# A nanobody against a cupin domain

The target was a cupin type-2 domain-containing protein from a Cyclobacteriaceae bacterium.

Target sequence: MAIRLITDVKSSDLNIKKIFKSDSCETLLFKLKKGEEIPNHVTQKKALLIMHKGKVVFHINTTDIELISGNTYEIPKDEVHNVKARADAIFFIVR

Starting nanobody, numbered sequentially along the chain: DVQLVESGGGLVQPGGSLRLSCAASESISKGDAMAWYRQGPGEQRELVAVIFGDGSPRYADSVKGRFTISRDNAKNMVYLLMSNLRPEDTAVYYCNRLFGDPWGQGTQVTVSS

Computed backbone of the complex, before any changes:
């Protein structure tokens, strides 16, 4: 079994990588450069966002939520949201 | 449950083009991020392209500049225009919501001389 350093995951225009999958859950890794964003979208399952590094603003409904390293946030299903990086950012989505 | 039907695959020569179509049920909202994935022989399914609700696209490095994702919300359709195809693009292509669970049967793309 290999030890992986998450900062070694290559950054690209498509900044989403599935890093773990089991029968019951999966973990996605997101890497954003400062100023990049994940535009408005919904999720079909409730998900847990885990901030690893940096700073993002999570926008849901009429609310902006700043998330920094160590913060977690539960994303409700079927609610439109976006994520904007205020610094180079790395976060996980568990679902 | 949402149903997704992929079509438009086929056999093409290297350098060729194909346009894949994804028909989605009317229950998919315009806010859903839609995606194309592919799975080559013996490989894990990989994310190829995403189009977000506002029409913004994103691509994997391996296809950037060659593939174009688009959507037609009025028809509940998502498309993948594939240009300058290479043998390594050979795979079954699937569409889904970006984080969706149920998968369709996919459409086979084979790039071979």
């Amino acid at each position: 079994m290999a030890i992986r350093l998450i900062t070694d995951v290559k950054s690209s225009d498509l900044n989403i990588k599935k890093i773990f999958k089991s029968d019951s859950c999966e973990t996605l890794l997101f890497k954003l450069k400062k100023g990049e964003e994940i535009p408005n979208h919904v999720t079909q399952k409730k998900a847990l966002l885990i901030m690893h590094k940096g700073k993002v603003v999570f926008h849901i409904n009429t609310t902006d939520i700043e998330l920094i390293s160590g913060n977690t946030y539960e994303i409700p299903k079927d609610e439109v949201h976006n994520v904007k990086a205020r610094a180079d950012a790395i976060f996980f989505i568990v679902r | 449950d949402v149903q997704l039907v992929e079509s438009g695959g086929g056999l093409v020569q290297p350098g060729g083009s194909l346009r894949l179509s994804c028909a989605a049920s009317e229950s998919i909202s315009k806010g859903d991020a839609m995606a194309w994935y592919r799975q080559g022989p013996g490989e894990q399914r990989e994310l190829v392209a995403v189009i977000f609700g506002d029409g913004s696209p994103r691509y994997a490095d391996s296809v950037k500049g060659r593939f174009t994702i688009s959507r037609d919300n009025a028809k509940n359709m998502v498309y993948l225009l594939m240009s300058n195809l290479r043998p390594e693009d050979t795979a079954v292509y699937y569409c889904n919501r970006l984080f969706g669970d149920p998968w369709g049967q996919g459409t086979q793309v084979t790039v071979s001389s």

All structures and mutational effects were computed, not measured by experiment.

## The CDR2 and CDR3 loops

The first variant, F52I+F99L, replaced two binder phenylalanines. F52 lay against target I38, P39 and H41, while F99 met target L28, F30 and R95 and hydrogen-bonded to R95 through its backbone. With these mutations, the complex was predicted to be less stable, and the starting design remained the running best. No reliable pose emerged. The branched side chains may have covered these surfaces less well than flat rings, but their separate effects were unresolved.

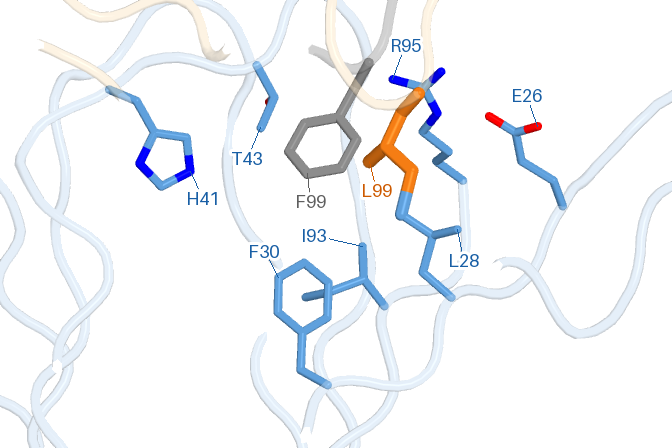
F99L is shown near target L28, F30 and R95, with the old side chain gray, the new one orange and target residues blue. Each close-up shows one of several predicted models, with close polar atoms joined by dashes; a bond that most other predictions lack is treated as absent in the text.

D101E lengthened a CDR3 acid that had no consistent target contact. Predicted affinity held, and D101 was retained. The glutamate formed a salt bridge with target K21 but also approached target E26, so attraction and repulsion may have cancelled. Binder L47 also lost contact with target I16.

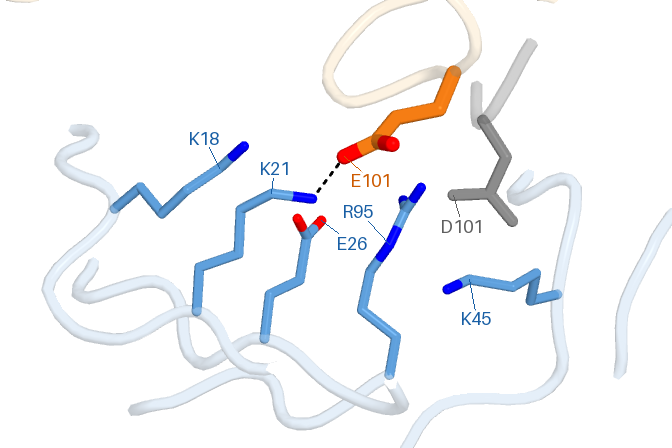
D101E is shown with target K18, K21 and E26.

## Around target residues 38–42

G31Y added a side chain in CDR1, where glycine made only a backbone hydrogen bond to target V42. The computed verdict was improved binding, and this variant became the running best. Y31 preserved the bond while resting against target N40, H41, V42 and V80. Its broad ring probably buried surface that glycine had left uncovered.

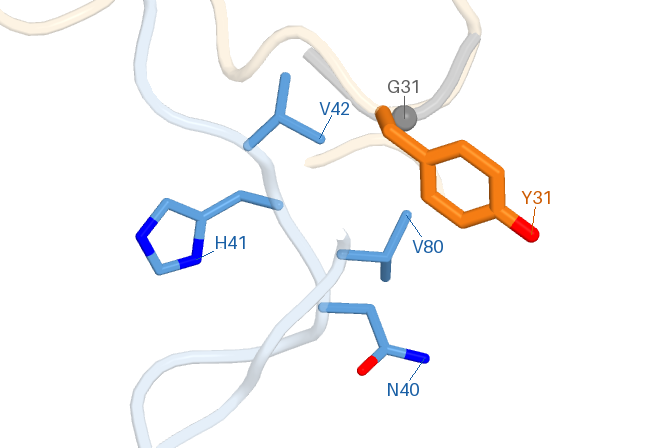
G31Y is shown with target N40, H41, V42 and V80.

Y31D+S56K replaced that tyrosine along with a CDR2 serine that grazed target P39. The resulting complex was expected to be about as stable as before, and neither mutation was kept. D31 retained the backbone bond and contact with target V42 and V80, but not N40 or H41. Binder K56 lay along target P39 and formed a salt bridge with target E37, possibly compensating for the lost ring.

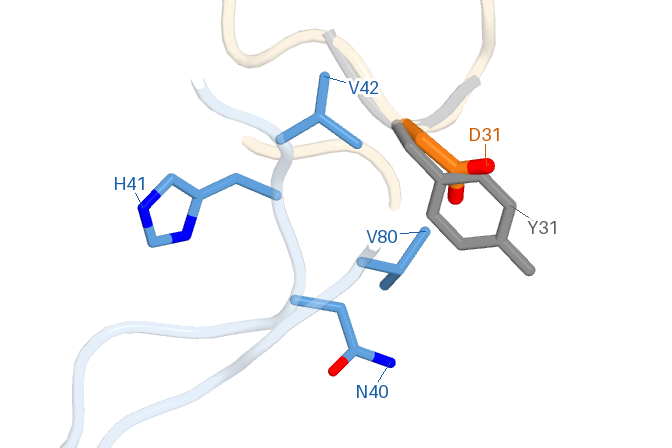
Y31D is shown with target N40, H41, V42 and V80.

F52L changed only the ring that covered target I38, P39 and H41. As a result, predicted affinity fell sharply, and F52 stayed. The variant could not be placed with confidence. Since leucine is also nonpolar, the site probably required size or flatness as well as hydrophobicity.

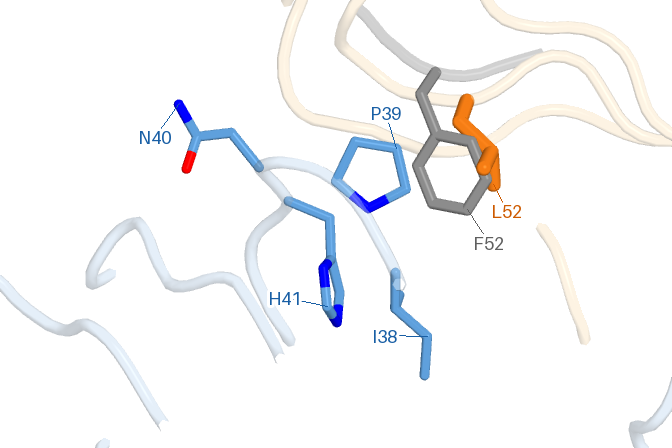
F52L is shown with target I38, P39 and H41.

F52M+D54L replaced the same ring and a CDR2 aspartate that brushed target P39. Binding was computed to worsen, and the pair was dropped. M52 reached target I38 and P39 but not H41, while L54 only skimmed target N40. Losing the ring against the histidine may have mattered, although D54L could also have contributed.

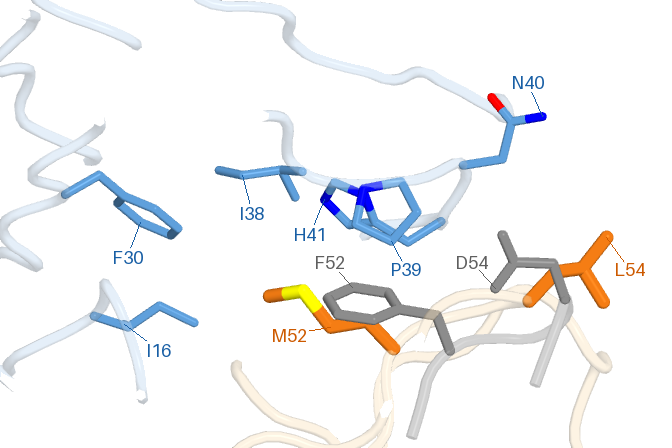
F52M+D54L is shown with target I38, P39, N40 and H41.

## Target L14, I16 and the surrounding contacts

Y59F+F99P altered a CDR2 tyrosine lightly touching target D13 and L14, and the CDR3 ring then contacting target I16, L28 and R95. Given both mutations, the modelled complex was less stable, leaving the running best unchanged. Its geometry was uncertain. Proline restricts the backbone and lacks an amide hydrogen, so it might have disrupted the backbone bond to target R95, but its effect was not isolated.

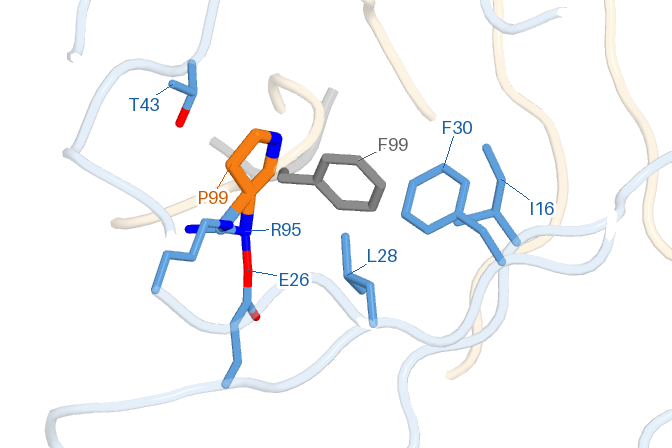
F99P is shown with target I16, L28 and R95.

V50F+F52W enlarged two CDR2 residues, the valine against target L14 and the phenylalanine against target I38, P39 and H41. Predicted affinity increased, and both mutations joined G31Y in the running best. Each new ring kept the earlier contacts and also reached target I16, suggesting that together they filled the nonpolar surface more completely. Binder D54 settled against target P39. Binder R58 exchanged its contacts with target L14 and E37 for a hydrogen bond to the target D13 backbone and a salt bridge with target E36.

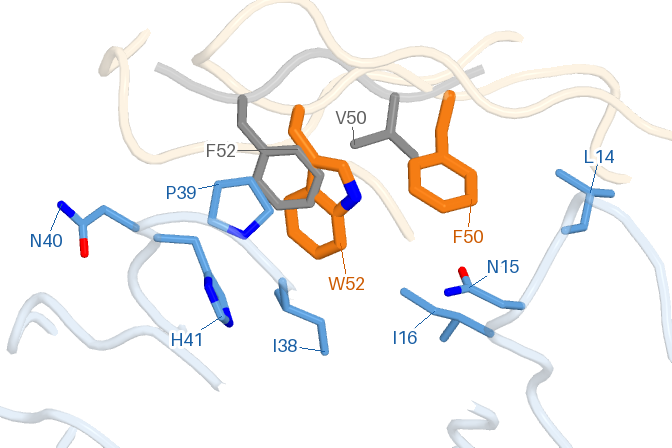
V50F+F52W is shown with target L14, I16, I38, P39 and H41.

D54L+R58W put hydrophobic side chains in place of the aspartate on target P39 and the arginine linking target D13 and E36. The predicted verdict was much weaker binding, and neither was adopted. L54 found no steady partner, and W58 hydrogen-bonded to the target L14 backbone but could not replace the salt bridge. Binder F50, W52 and Y59 lost contacts with target L14, I16 and D13, respectively. A flexible, positive side chain probably suited this acidic edge better than a bulky ring, though the two mutations were not separated.

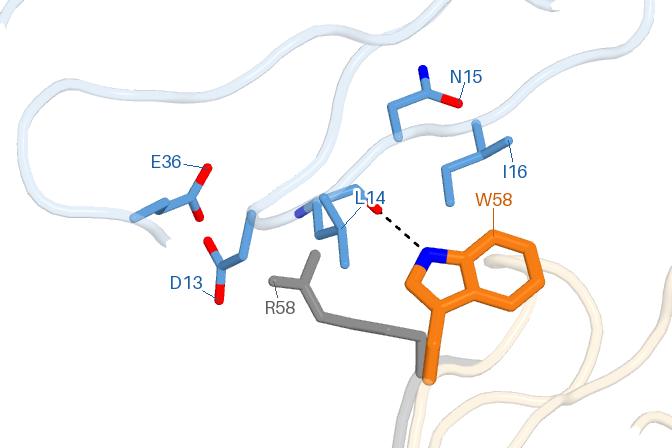
R58W is shown with target D13, L14 and E36.

D32G+L98M changed two lightly engaged residues, CDR1 D32 near target V42 and Q44, and CDR3 L98 near target I16 and R95. A binder carrying both was predicted to form a far less stable complex and was set aside. No dependable pose was obtained, and the faint original contacts did not explain so large a loss.

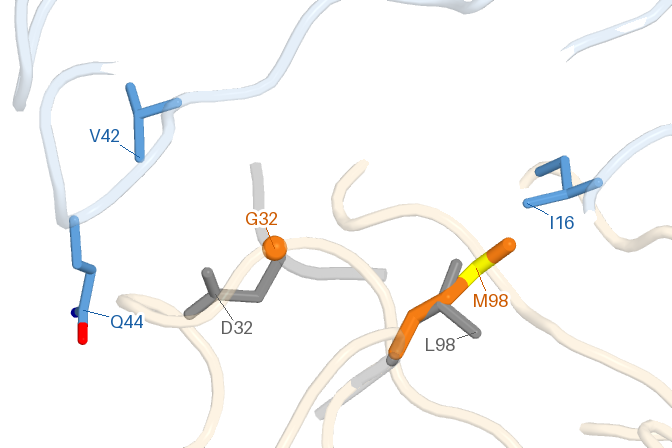
D32G+L98M is shown with target I16, V42 and Q44.

Y31L+W52Y replaced the tyrosine on target N40, H41, V42 and V80 and the tryptophan on target I16, I38, P39 and H41. Computed affinity consequently dropped steeply, and the running best stood. L31 kept only target N40 and H41, losing the backbone bond, while Y52 kept only target I38 and P39. Binder R58 and F99 also lost polar links. Reduced coverage at both sites may have shifted the binder, even with an aromatic ring still at position 52.

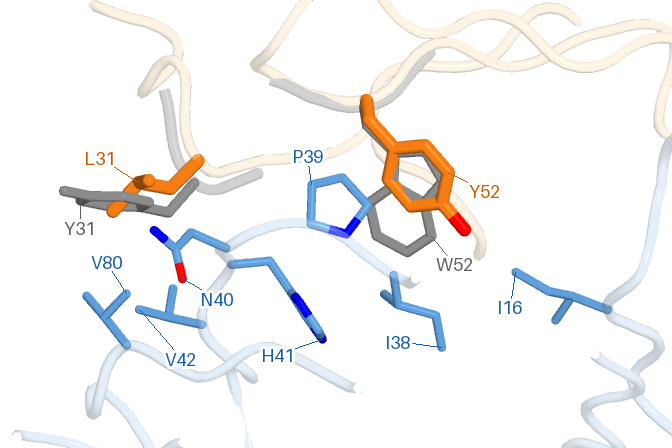
Y31L+W52Y is shown with target I16, I38, P39, N40, H41 and V42.

P57A+Y59H changed two CDR2 residues beside target D13, which the proline grazed and the tyrosine backbone hydrogen-bonded. The modelled verdict was better binding, and both entered the running best. A57 and H59 made the same contacts as their predecessors, but the intervening R58 gained contact with target L14 and N15. A local backbone adjustment may have seated the arginine better, with neither mutation individually shown to be responsible.

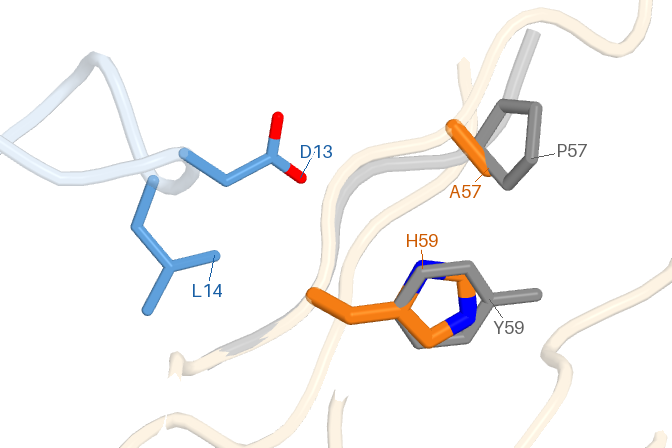
P57A+Y59H is shown with target D13 and L14.

## The polar rim at target Q44 and K21

D32S+F50V shortened the aspartate, by then hydrogen-bonded to target Q44, and removed the ring on target L14 and I16. With this pair, the complex was expected to be far less stable, so it was not carried forward. S32 merely brushed target V42, and V50 scarcely reached target L14. Binder R58 lost packing against target D13 and N15, and binder H59 lost its bond to D13. The smaller side chains probably loosened two separate parts of the interface.

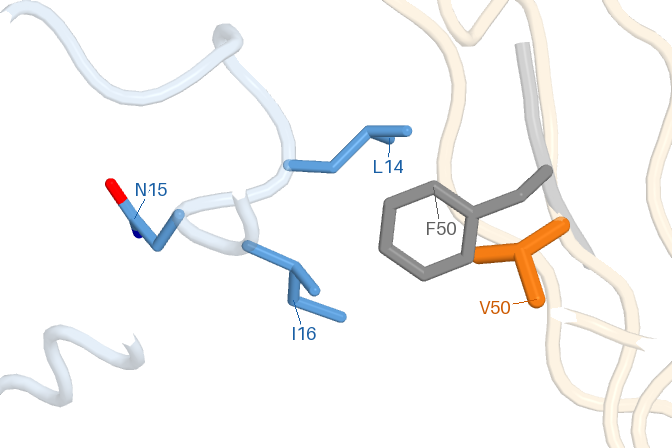
F50V is shown with target L14, N15 and I16.

D32V alone exchanged the hydrogen-bonding partner of target Q44 for a nonpolar residue. Predicted affinity decreased greatly, and the running best was unchanged. No trustworthy pose was available. A valine side chain cannot hydrogen-bond, so target Q44 may have been left without a partner in this variant.

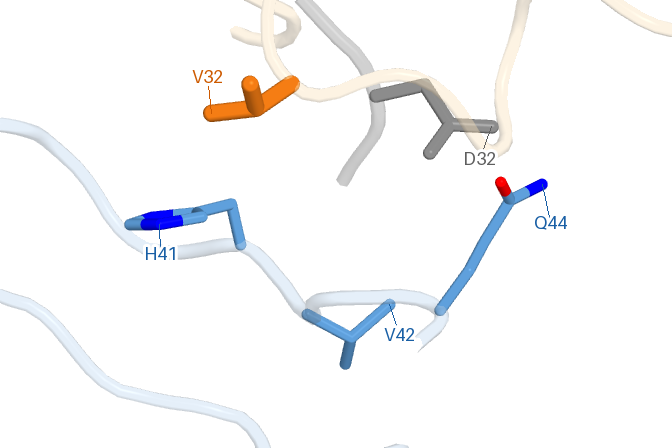
D32V is shown with target H41, V42 and Q44.

D101V removed the CDR3 acid that lay just within reach of target K21. Binding was computed to be much worse, and D101 stayed. V101 made no persistent contact, and binder F99 lost contact with target K17. Because glutamate had been tolerated earlier, negative charge may have mattered here more than the slight contact implied.

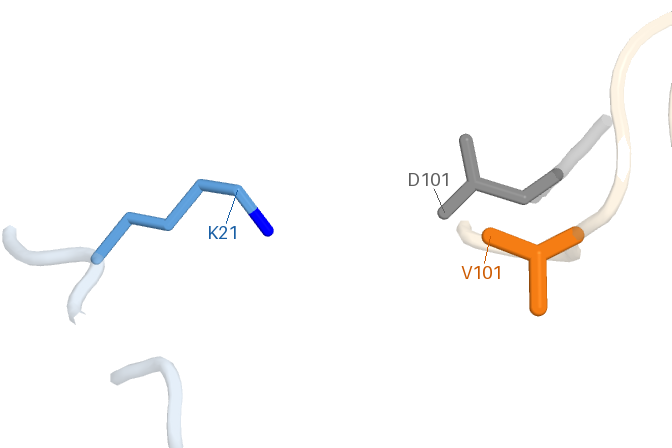
D101V is shown with target K21.

K30I+D32V changed a CDR1 lysine with no steady target contact together with the aspartate bonded to target Q44. Once the binder acquired both, the complex was predicted to be more stable, and this variant became the running best. I30 only grazed target N40, and V32 lightly touched target V42 and Q44. However, binder R97 now hydrogen-bonded to target Q44, and binder R58 gained a salt bridge with target D13. K30I thus reversed the outcome of D32V alone, perhaps through a loop adjustment that let R97 take over the aspartate's role. The isoleucine's own contact did not explain the reversal.

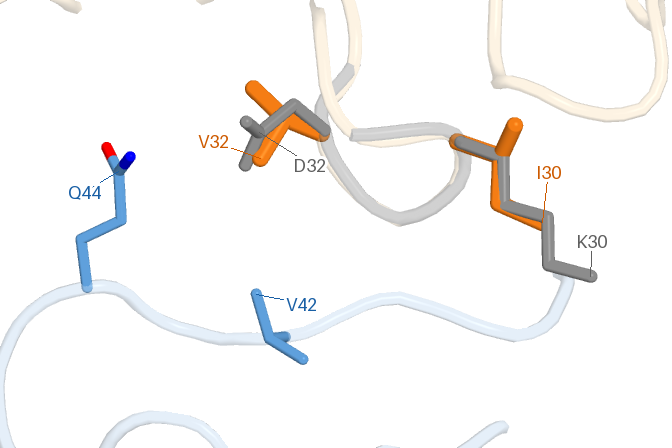
K30I+D32V is shown with target V42 and Q44.

## The interface as a whole

The overall best design carried K30I+G31Y+D32V+V50F+F52W+P57A+Y59H. It was predicted to bind far better than the starting nanobody, with a confidently modelled interface.

Final sequence: DVQLVESGGGLVQPGGSLRLSCAASESISIYVAMAWYRQGPGEQRELVAFIWGDGSARHADSVKGRFTISRDNAKNMVYLLMSNLRPEDTAVYYCNRLFGDPWGQGTQVTVSS

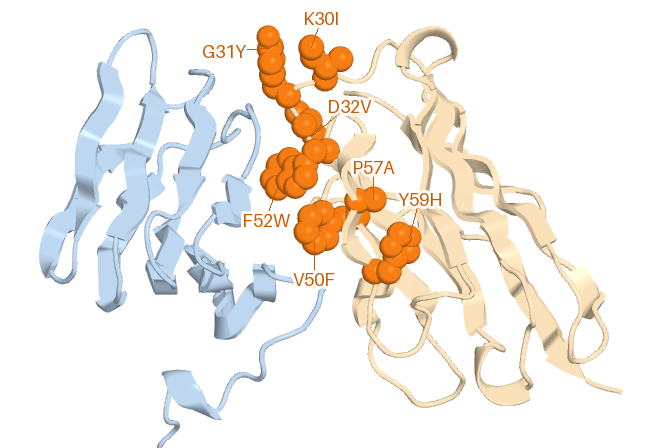
The final complex is shown with the target pale blue, the binder pale orange and side chains that differ from the start as orange spheres.

The predictions favored broad aromatic side chains on the binder: Y31 over target N40–V42 and V80, with its backbone bond intact, F50 over target L14 and I16, and W52 spanning target I16, I38, P39 and H41. Binder F99 completed this surface against target I16–K18 and L28.

Around these rings, they favored arginine at binder position 58 for target D13 and E36, a backbone bond from position 59 to target D13, an acid at position 101, and a hydrogen-bonding partner for target Q44, either D32 or R97. They argued against aliphatic residues at position 52, valine at 101, and removing D32 without another partner for target Q44. Shrinking F50 or replacing R58 or F99 was also disfavored, although that evidence came only from paired mutations.